# Editing a minibinder against a tellurite resistance protein

The target was a tellurite resistance protein from Alphaproteobacteria.

Target sequence: MTIASGLEVTLSPQEALIYTMVLASAVDTSVKDEELRTMSGIVRGLPAFDGFDPDGVPGAVESCMQLISSGEHGVEEAIAVIRNSLPPKLRETAYALALDVIAADGKAEQEELRLLEMLRHRLDIDRLVAAGIERGARARWTRA

Starting binder sequence: NDSEEEEAALLRAYERAWNSTRRKLQREAAAHGPDSPEAKAYRRALIRIELVYQVKLWLIRNA

The predicted pose of the binder on its target:
Amino acid sequence: MTIASGLEVTLSPQEALIYTMVLASAVDTSVKDEELRTMSGIVRGLPAFDGFDPDGVPGAVESCMQLISSGEHGVEEAIAVIRNSLPPKLRETAYALALDVIAADGKAEQEELRLLEMLRHRLDIDRLVAAGIERGARARWTRA
Amino acid sequence: NDSEEEEAALLRAYERAWNSTRRKLQREAAAHGPDSPEAKAYRRALIRIELVYQVKLWLIRNA
């Protein structure tokens, strides 16, 4: 990871998961209630967030947005911070959560699918594992 | 080339969104003060516009 300012950022695993979800949400210029509700539900509902204070979510979201918006290298810095802070056992969790955020509005656009592919590579997720996660998300988010 | 055209189109879309939101912020600040709930919302929207621009630019450049 490169921090041009000389600052070093280390996140809790939960903050790294939140950063991942913020990055996944960023391919659409509008804030969507479904994406925000999905993040809130995830933080309250998954074992990875046990003991994490939900009141910390807005601050983590804001920090992530500021890092990514800091300049030309902000996305790469955010990805590096996520990877450095995220225990390997949670890499597949991070991918699944990014996918859930993207899928919350029912259909991923091409840019969102490219983001997921880049995340898979950067988190070293096996292609068959990623395909399984994607299939599971499709099953859960299918409309009646 | 296609990458340069994509970046230029993205920049134009970013500039339109940023300028539109900045004008709304300026009007809201003039009418109700710089710290009204709506002015704060426009400032957050400007940050999100920059966020989206940087992520989409990164996707183009890492294609």
């Amino acid at each position: 990871m490169t921090i041009a300012s000389g600052l070093e950022v280390t996140l809790s695993p939960q903050e790294a998961l939140i950063y991942t979800m913020v990055l996944a949400s960023a391919v659409d210029t509008s804030v969507k209630d479904e994406e925000l509700r999905t993040m809130s539900g995830i933080v309250r509902g998954l074992p990875a967030f046990d003991g994490f204070d939900p009141d910390g979510v807005p601050g983590a979201v804001e920090s992530c947005m500021q890092l990514i918006s800091s300049g030309e290298h902000g996305v790469e810095e955010a990805i590096a911070v996520i990877r450095n802070s995220l225990p390997p056992k949670l890499r597949e969790t991070a991918y699944a959560l990014a996918l859930d955020v993207i899928a919350a509005d029912g259909k991923a656009e091409q840019e969102e699918l490219r983001l997921l592919e880049m995340l898979r590579h950067r988190l070293d997720i096996d292609r068959l594992v990623a395909a399984g996660i994607e299939r599971g998300a499709r099953a859960r988010w299918t409309r009646a | 080339n296609d990458s340069e055209e994509e970046e230029a189109a993205l920049l134009r879309a970013y500039e339109r969104a940023w300028n539109s939101t900045r004008r709304k912020l300026q009007r809201e600040a003039a009418a109700h003060g710089p710290d009204s709930p709506e002015a704060k919302a426009y400032r957050r929207a400007l940050i999100r516009i920059e966020l989206v621009y940087q992520v989409k630019l990164w996707l183009i450049r890492n294609a």

All structures and changes in binding described here were computed, not measured.

1. Binding with V55R was predicted to worsen sharply. In the starting design, Val55 on the binder's second helix rested against target Leu23 and Ala26; with arginine there, the binder could not be placed reliably. A long, charged side chain probably suited this small nonpolar patch poorly. The starting sequence remained the working design.

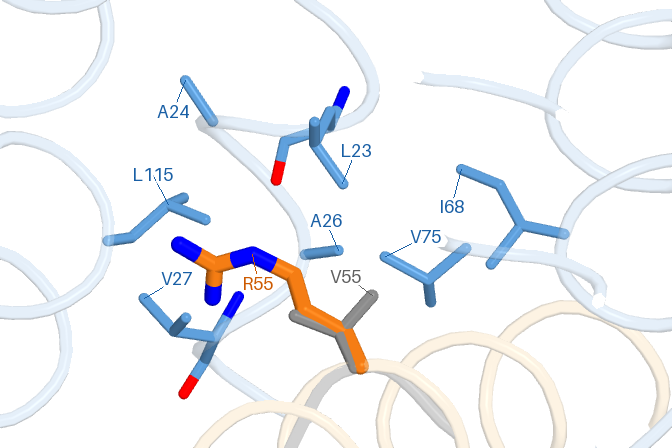
V55R overlaid on the earlier pose near target Leu23 and Ala26, with the old side chain gray, the new one orange and target residues blue. Dashes in these pictures mark polar contacts in a single prediction; only those that persist from model to model count as bonds in the text.

2. For the K56G/A63Y variant, the predicted verdict was a badly impaired binder. Binder Lys56 had formed a salt bridge with target Glu111, while the terminal Ala63 only grazed target Arg114. The variant had no dependable pose and was set aside. Glycine removed a charge and may have loosened the helix, though the bulky tyrosine could also have contributed.

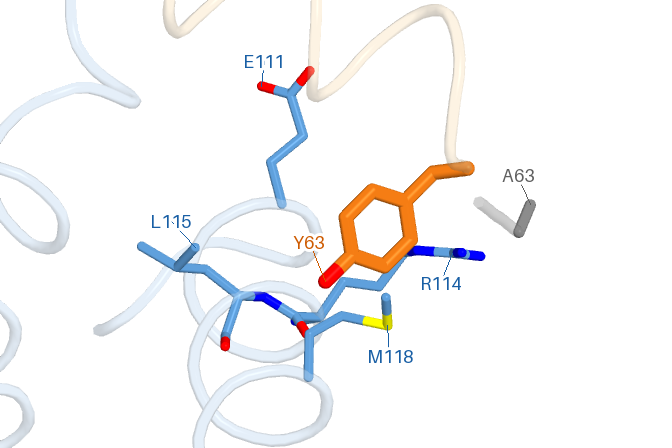
A63Y superimposed on the earlier pose, beside target Glu111, Arg114, Leu115 and Met118.

3. The Q54E variant was one to drop, predicted to bind the target worse. Binder Gln54 had only light contact with target Ile68, Ser69, Gly71, Glu72 and Val75. Glutamate is similar in shape, so its negative charge near Glu72 was a plausible cause, but the variant's placement was too uncertain to confirm this.

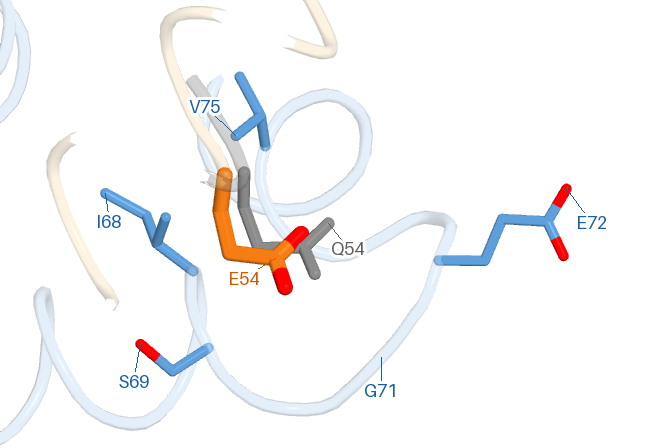
Q54E with target Ile68, Ser69, Gly71, Glu72 and Val75.

4. Adding V55F/K56R to the binder was expected to make binding much weaker. No convincing complex emerged, and neither edit was kept. Phenylalanine may have been too large for the space binder Val55 filled against target Leu23 and Ala26. Arginine preserved the charge that binder Lys56 offered target Glu111, but its effect could not be separated.

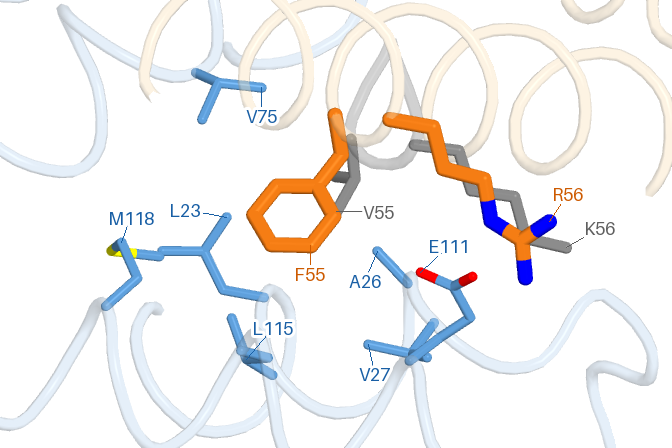
V55F/K56R near target Leu23, Ala26, Val27 and Glu111.

5. The predicted outcome for R44F/L51Y, compared with the working design, was a large gain. On the second helix, binder Arg44 had scarcely reached target Met65, whereas Phe44 lay against both Met65 and Glu62. Binder Tyr51 retained leucine's contacts with target Ala26, Met65, Ile68 and Ser69, reached Val22, and hydrogen-bonded to Ser25 and the backbone of Val22 and Ala26. Its ring seemed to fill a nonpolar pocket while its hydroxyl found polar partners, although the edits shared the credit. Elsewhere, binder Ile47 met target Gln66 and binder Val55 met target Ile68, while binder Val52 eased off target Ala26 and binder Arg61 lost its salt bridge to target Glu72. This variant became the working design.

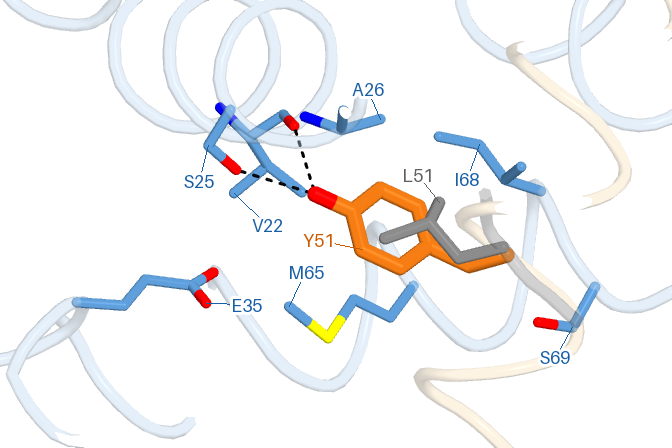
L51Y among target Val22, Ser25, Ala26, Met65 and Ile68.

6. Binding with R48L worsened greatly in the prediction. Binder Arg48, on the second helix, had leaned on target Met65 and Lys32, despite the lysine's like charge. Leucine might have relieved that repulsion, yet it gave no trustworthy pose. Arginine stayed, its reach or polar tip apparently worth more than the cost.

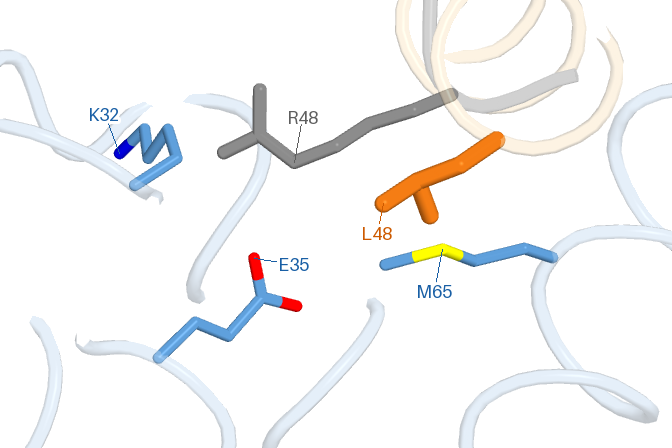
R48L laid over the earlier pose, with target Lys32, Glu35 and Met65.

7. The computed verdict on Y51L/V52I was a severely impaired binder. Back as leucine, binder residue 51 still touched target Ala26, Met65 and Ile68, but gave up its hydrogen bonds and its contact with Val22. Binder Ile52 met target Thr29, where valine had skimmed Ala26, and binder Val55 parted from target Ile68. The pair was rejected, and the result supported a role for Tyr51 without isolating it.

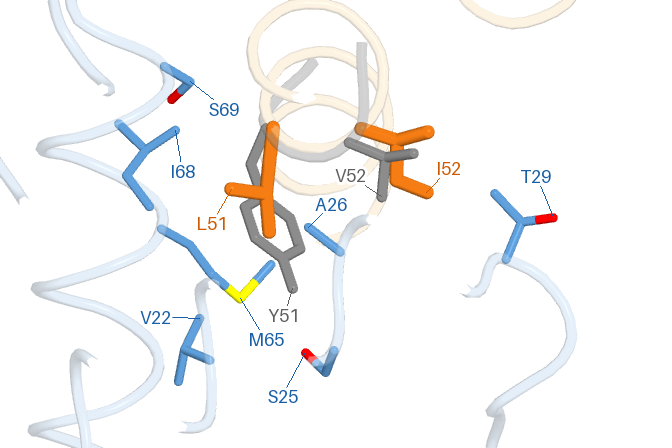
Y51L/V52I beside target Val22, Ser25, Ala26, Thr29 and Met65.

8. The R48E/Y51N variant was a discard, modelled as binding far worse. It yielded no reliable structure to inspect. Glutamate reversed the charge at binder position 48, and asparagine was probably too short to span target Val22, Ala26, Met65 and Ile68 as tyrosine had. Either edit could have caused the loss.

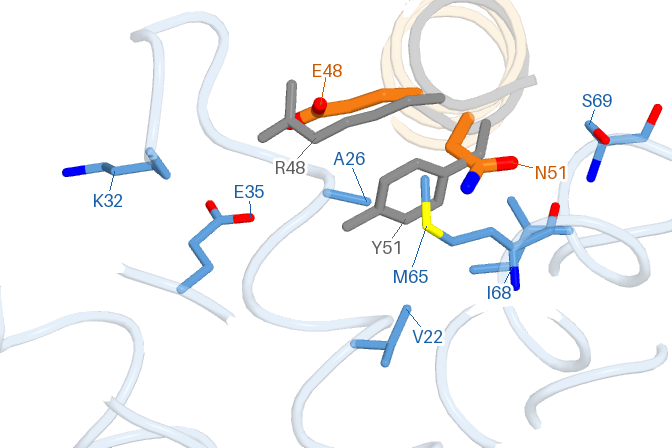
R48E/Y51N near target Val22, Ala26, Lys32, Glu35 and Met65.

9. Introducing W58L was predicted to weaken binding greatly. Binder Trp58, near the end of the second helix, had covered target Val75, Glu76, Ile79 and Met118 and donated a hydrogen bond to Glu76. Leucine left the binding mode unresolved and was not adopted. This patch appeared to need more than a modest hydrophobic side chain.

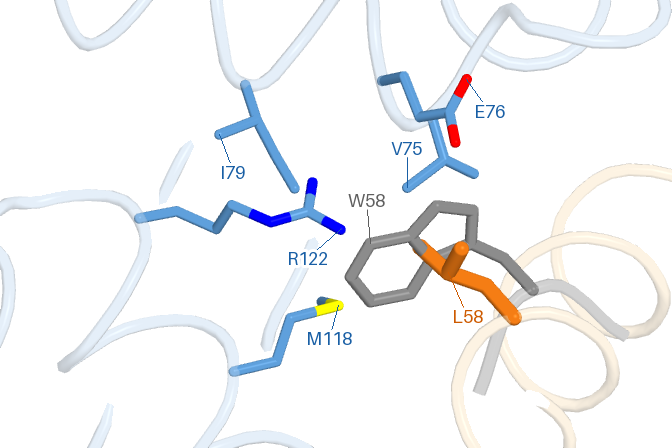
W58L facing target Val75, Glu76, Ile79 and Met118.

10. Against the working design, the computed outcome for Q54L/L59M was a large loss. Binder Leu54 settled on target Ile68 and Ser69, where glutamine had made only glancing contacts. Binder Met59 kept leucine's partners, target Arg114 and Leu115, and added Val27, Glu111 and Met118. Despite further gains nearby, binder Ile47 lost target Gln66 and Ser69, and binder Arg48 lost target Met65. These exchanges did not clearly explain so large a decline, and both edits were left behind.

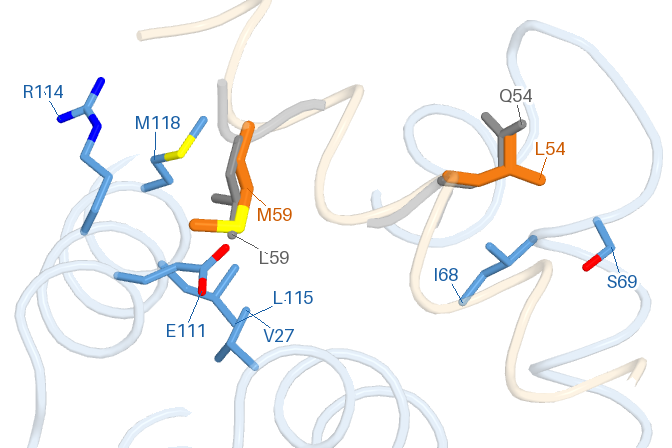
Q54L/L59M with target Val27, Ile68, Ser69, Arg114 and Leu115.

11. Binding with W58Y was predicted to improve. Binder Tyr58 preserved the packing against target Val75 and Ile79 and the hydrogen bond to Glu76, and added a hydrogen bond to Arg122. It no longer covered target Met118, which binder Leu59 picked up, while binder Val55 lost target Leu23. Tyrosine's hydroxyl can both donate and accept hydrogen bonds, which may explain its advantage over tryptophan, a donor only, and leucine, which is neither. The edit joined the working design.

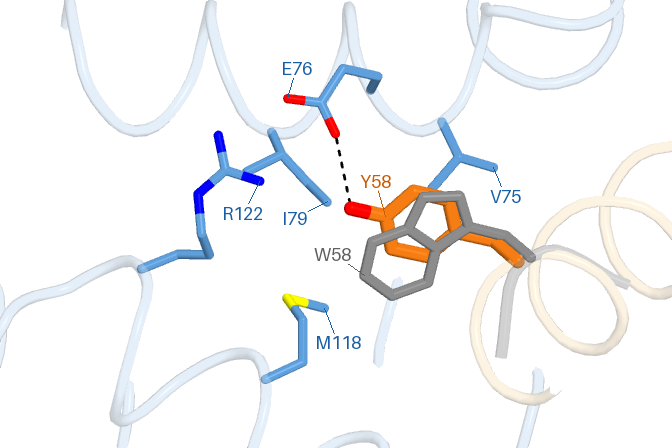
W58Y beside target Val75, Glu76, Ile79 and Arg122.

12. For R48T/Y58Q, the prediction returned a verdict of greatly impaired binding. In the working design, binder Arg48 now formed a salt bridge with target Glu35 and touched Met65. The variant sat differently on the target: its Thr48 met target Ile18 and Val43 and hydrogen-bonded to Ser40, while its Gln58 found no lasting partner. Removing both the charge and the ring probably undermined the original arrangement, so the working design stood.

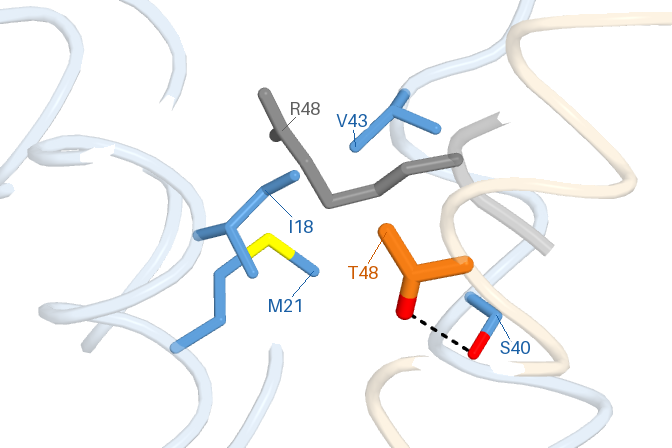
R48T near target Ile18, Met21, Ser40 and Val43, with the old binder overlaid on the new pose.

13. The R48S/L59F variant was dropped, with far poorer predicted binding. Its position on the target was uncertain. Serine could not reproduce the salt bridge from binder Arg48 to target Glu35, and phenylalanine may have crowded the spot where binder Leu59 met target Arg114, Leu115 and Met118.

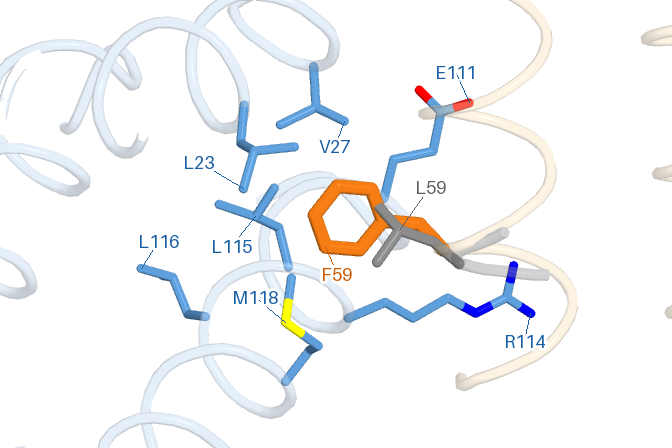
L59F placed on the earlier pose, among target Val27, Arg114, Leu115 and Met118.

14. Adding E50R/V52K to the second helix was expected to make binding tighter. Binder Arg50 rested on target Ser69, as glutamate had. Binder Lys52 made fuller contact with target Ala26 than valine and formed a salt bridge with Glu35, although the backbones of binder Ile47 and Tyr51 lost their hydrogen bonds to target Ser69. The new bridge was a likely contributor, but both edits made the binder more positive against an acidic target. Both were carried forward.

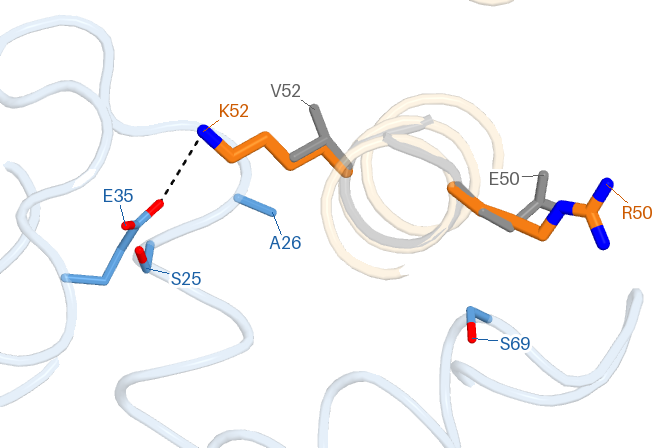
E50R/V52K with target Ser25, Ala26, Glu35 and Ser69.

15. The predicted result of E6H/I47L, relative to the working design, was a wash. On the binder's first helix, Glu6 had formed a salt bridge with target Arg114, which histidine merely brushed. Binder Leu47 matched isoleucine's contacts with target Met65 and Gln66. Elsewhere, new hydrogen bonds accompanied some lost packing. The edits were either tolerated or offset each other, and the working design was unchanged.

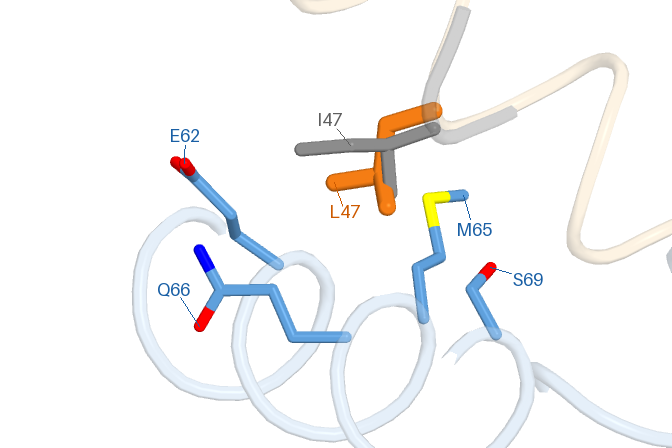
I47L next to target Glu62, Met65, Gln66 and Ser69.

16. Binding with K52F was computed to worsen steeply. Binder Phe52 spread across target Ala26, Thr29 and Val31, but the salt bridge to Glu35 disappeared. Binder Leu59 also lost target Met118, while other contacts formed elsewhere. Extra nonpolar contact apparently could not replace the charge pair, and lysine was retained.

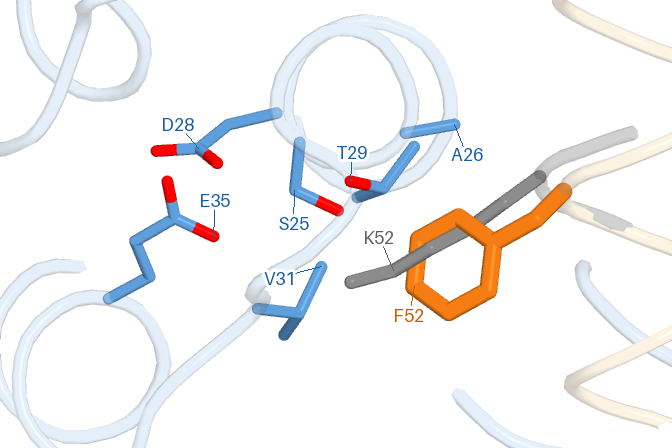
K52F near target Ala26, Thr29, Val31 and Glu35.

The best design overall carried R44F/E50R/L51Y/V52K/W58Y. It was predicted to bind far better than the starting design, with a confidently modelled interface.

Final binder sequence: NDSEEEEAALLRAYERAWNSTRRKLQREAAAHGPDSPEAKAYRFALIRIRYKYQVKLYLIRNA

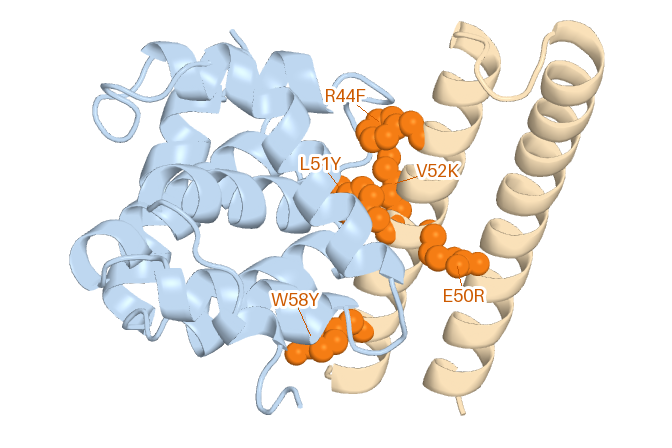
The whole final complex, with the target pale blue, the binder pale orange and side chains that differ from the start as orange spheres.

The predictions favored a binder whose second helix combined nonpolar packing with well-placed polar groups. Tyrosine suited binder position 51, where it lay against target Met65 and Ile68 and bonded to the backbone of Val22 and Ala26. It also suited position 58, covering target Val75 and Ile79 while bonding to Glu76 and Arg122. Around these, binder Phe44 and Ile47 covered target Met65, compact Val55 fitted against target Ala26 and Ile68, and Leu59 met target Arg114, Leu115 and Met118.

The favored design also set long, positive side chains opposite the target's acids: binder Arg48 with target Asp33 and Glu35, Lys52 with target Glu35, and Lys56 with target Glu111. The predictions argued against replacing binder Arg48, enlarging residue 55, placing an acid at 54, removing the ring at 51 or 58, or trading Lys52 for a bulky hydrophobe, though some of this evidence came from paired edits. Additional contacts alone did not ensure better predicted binding.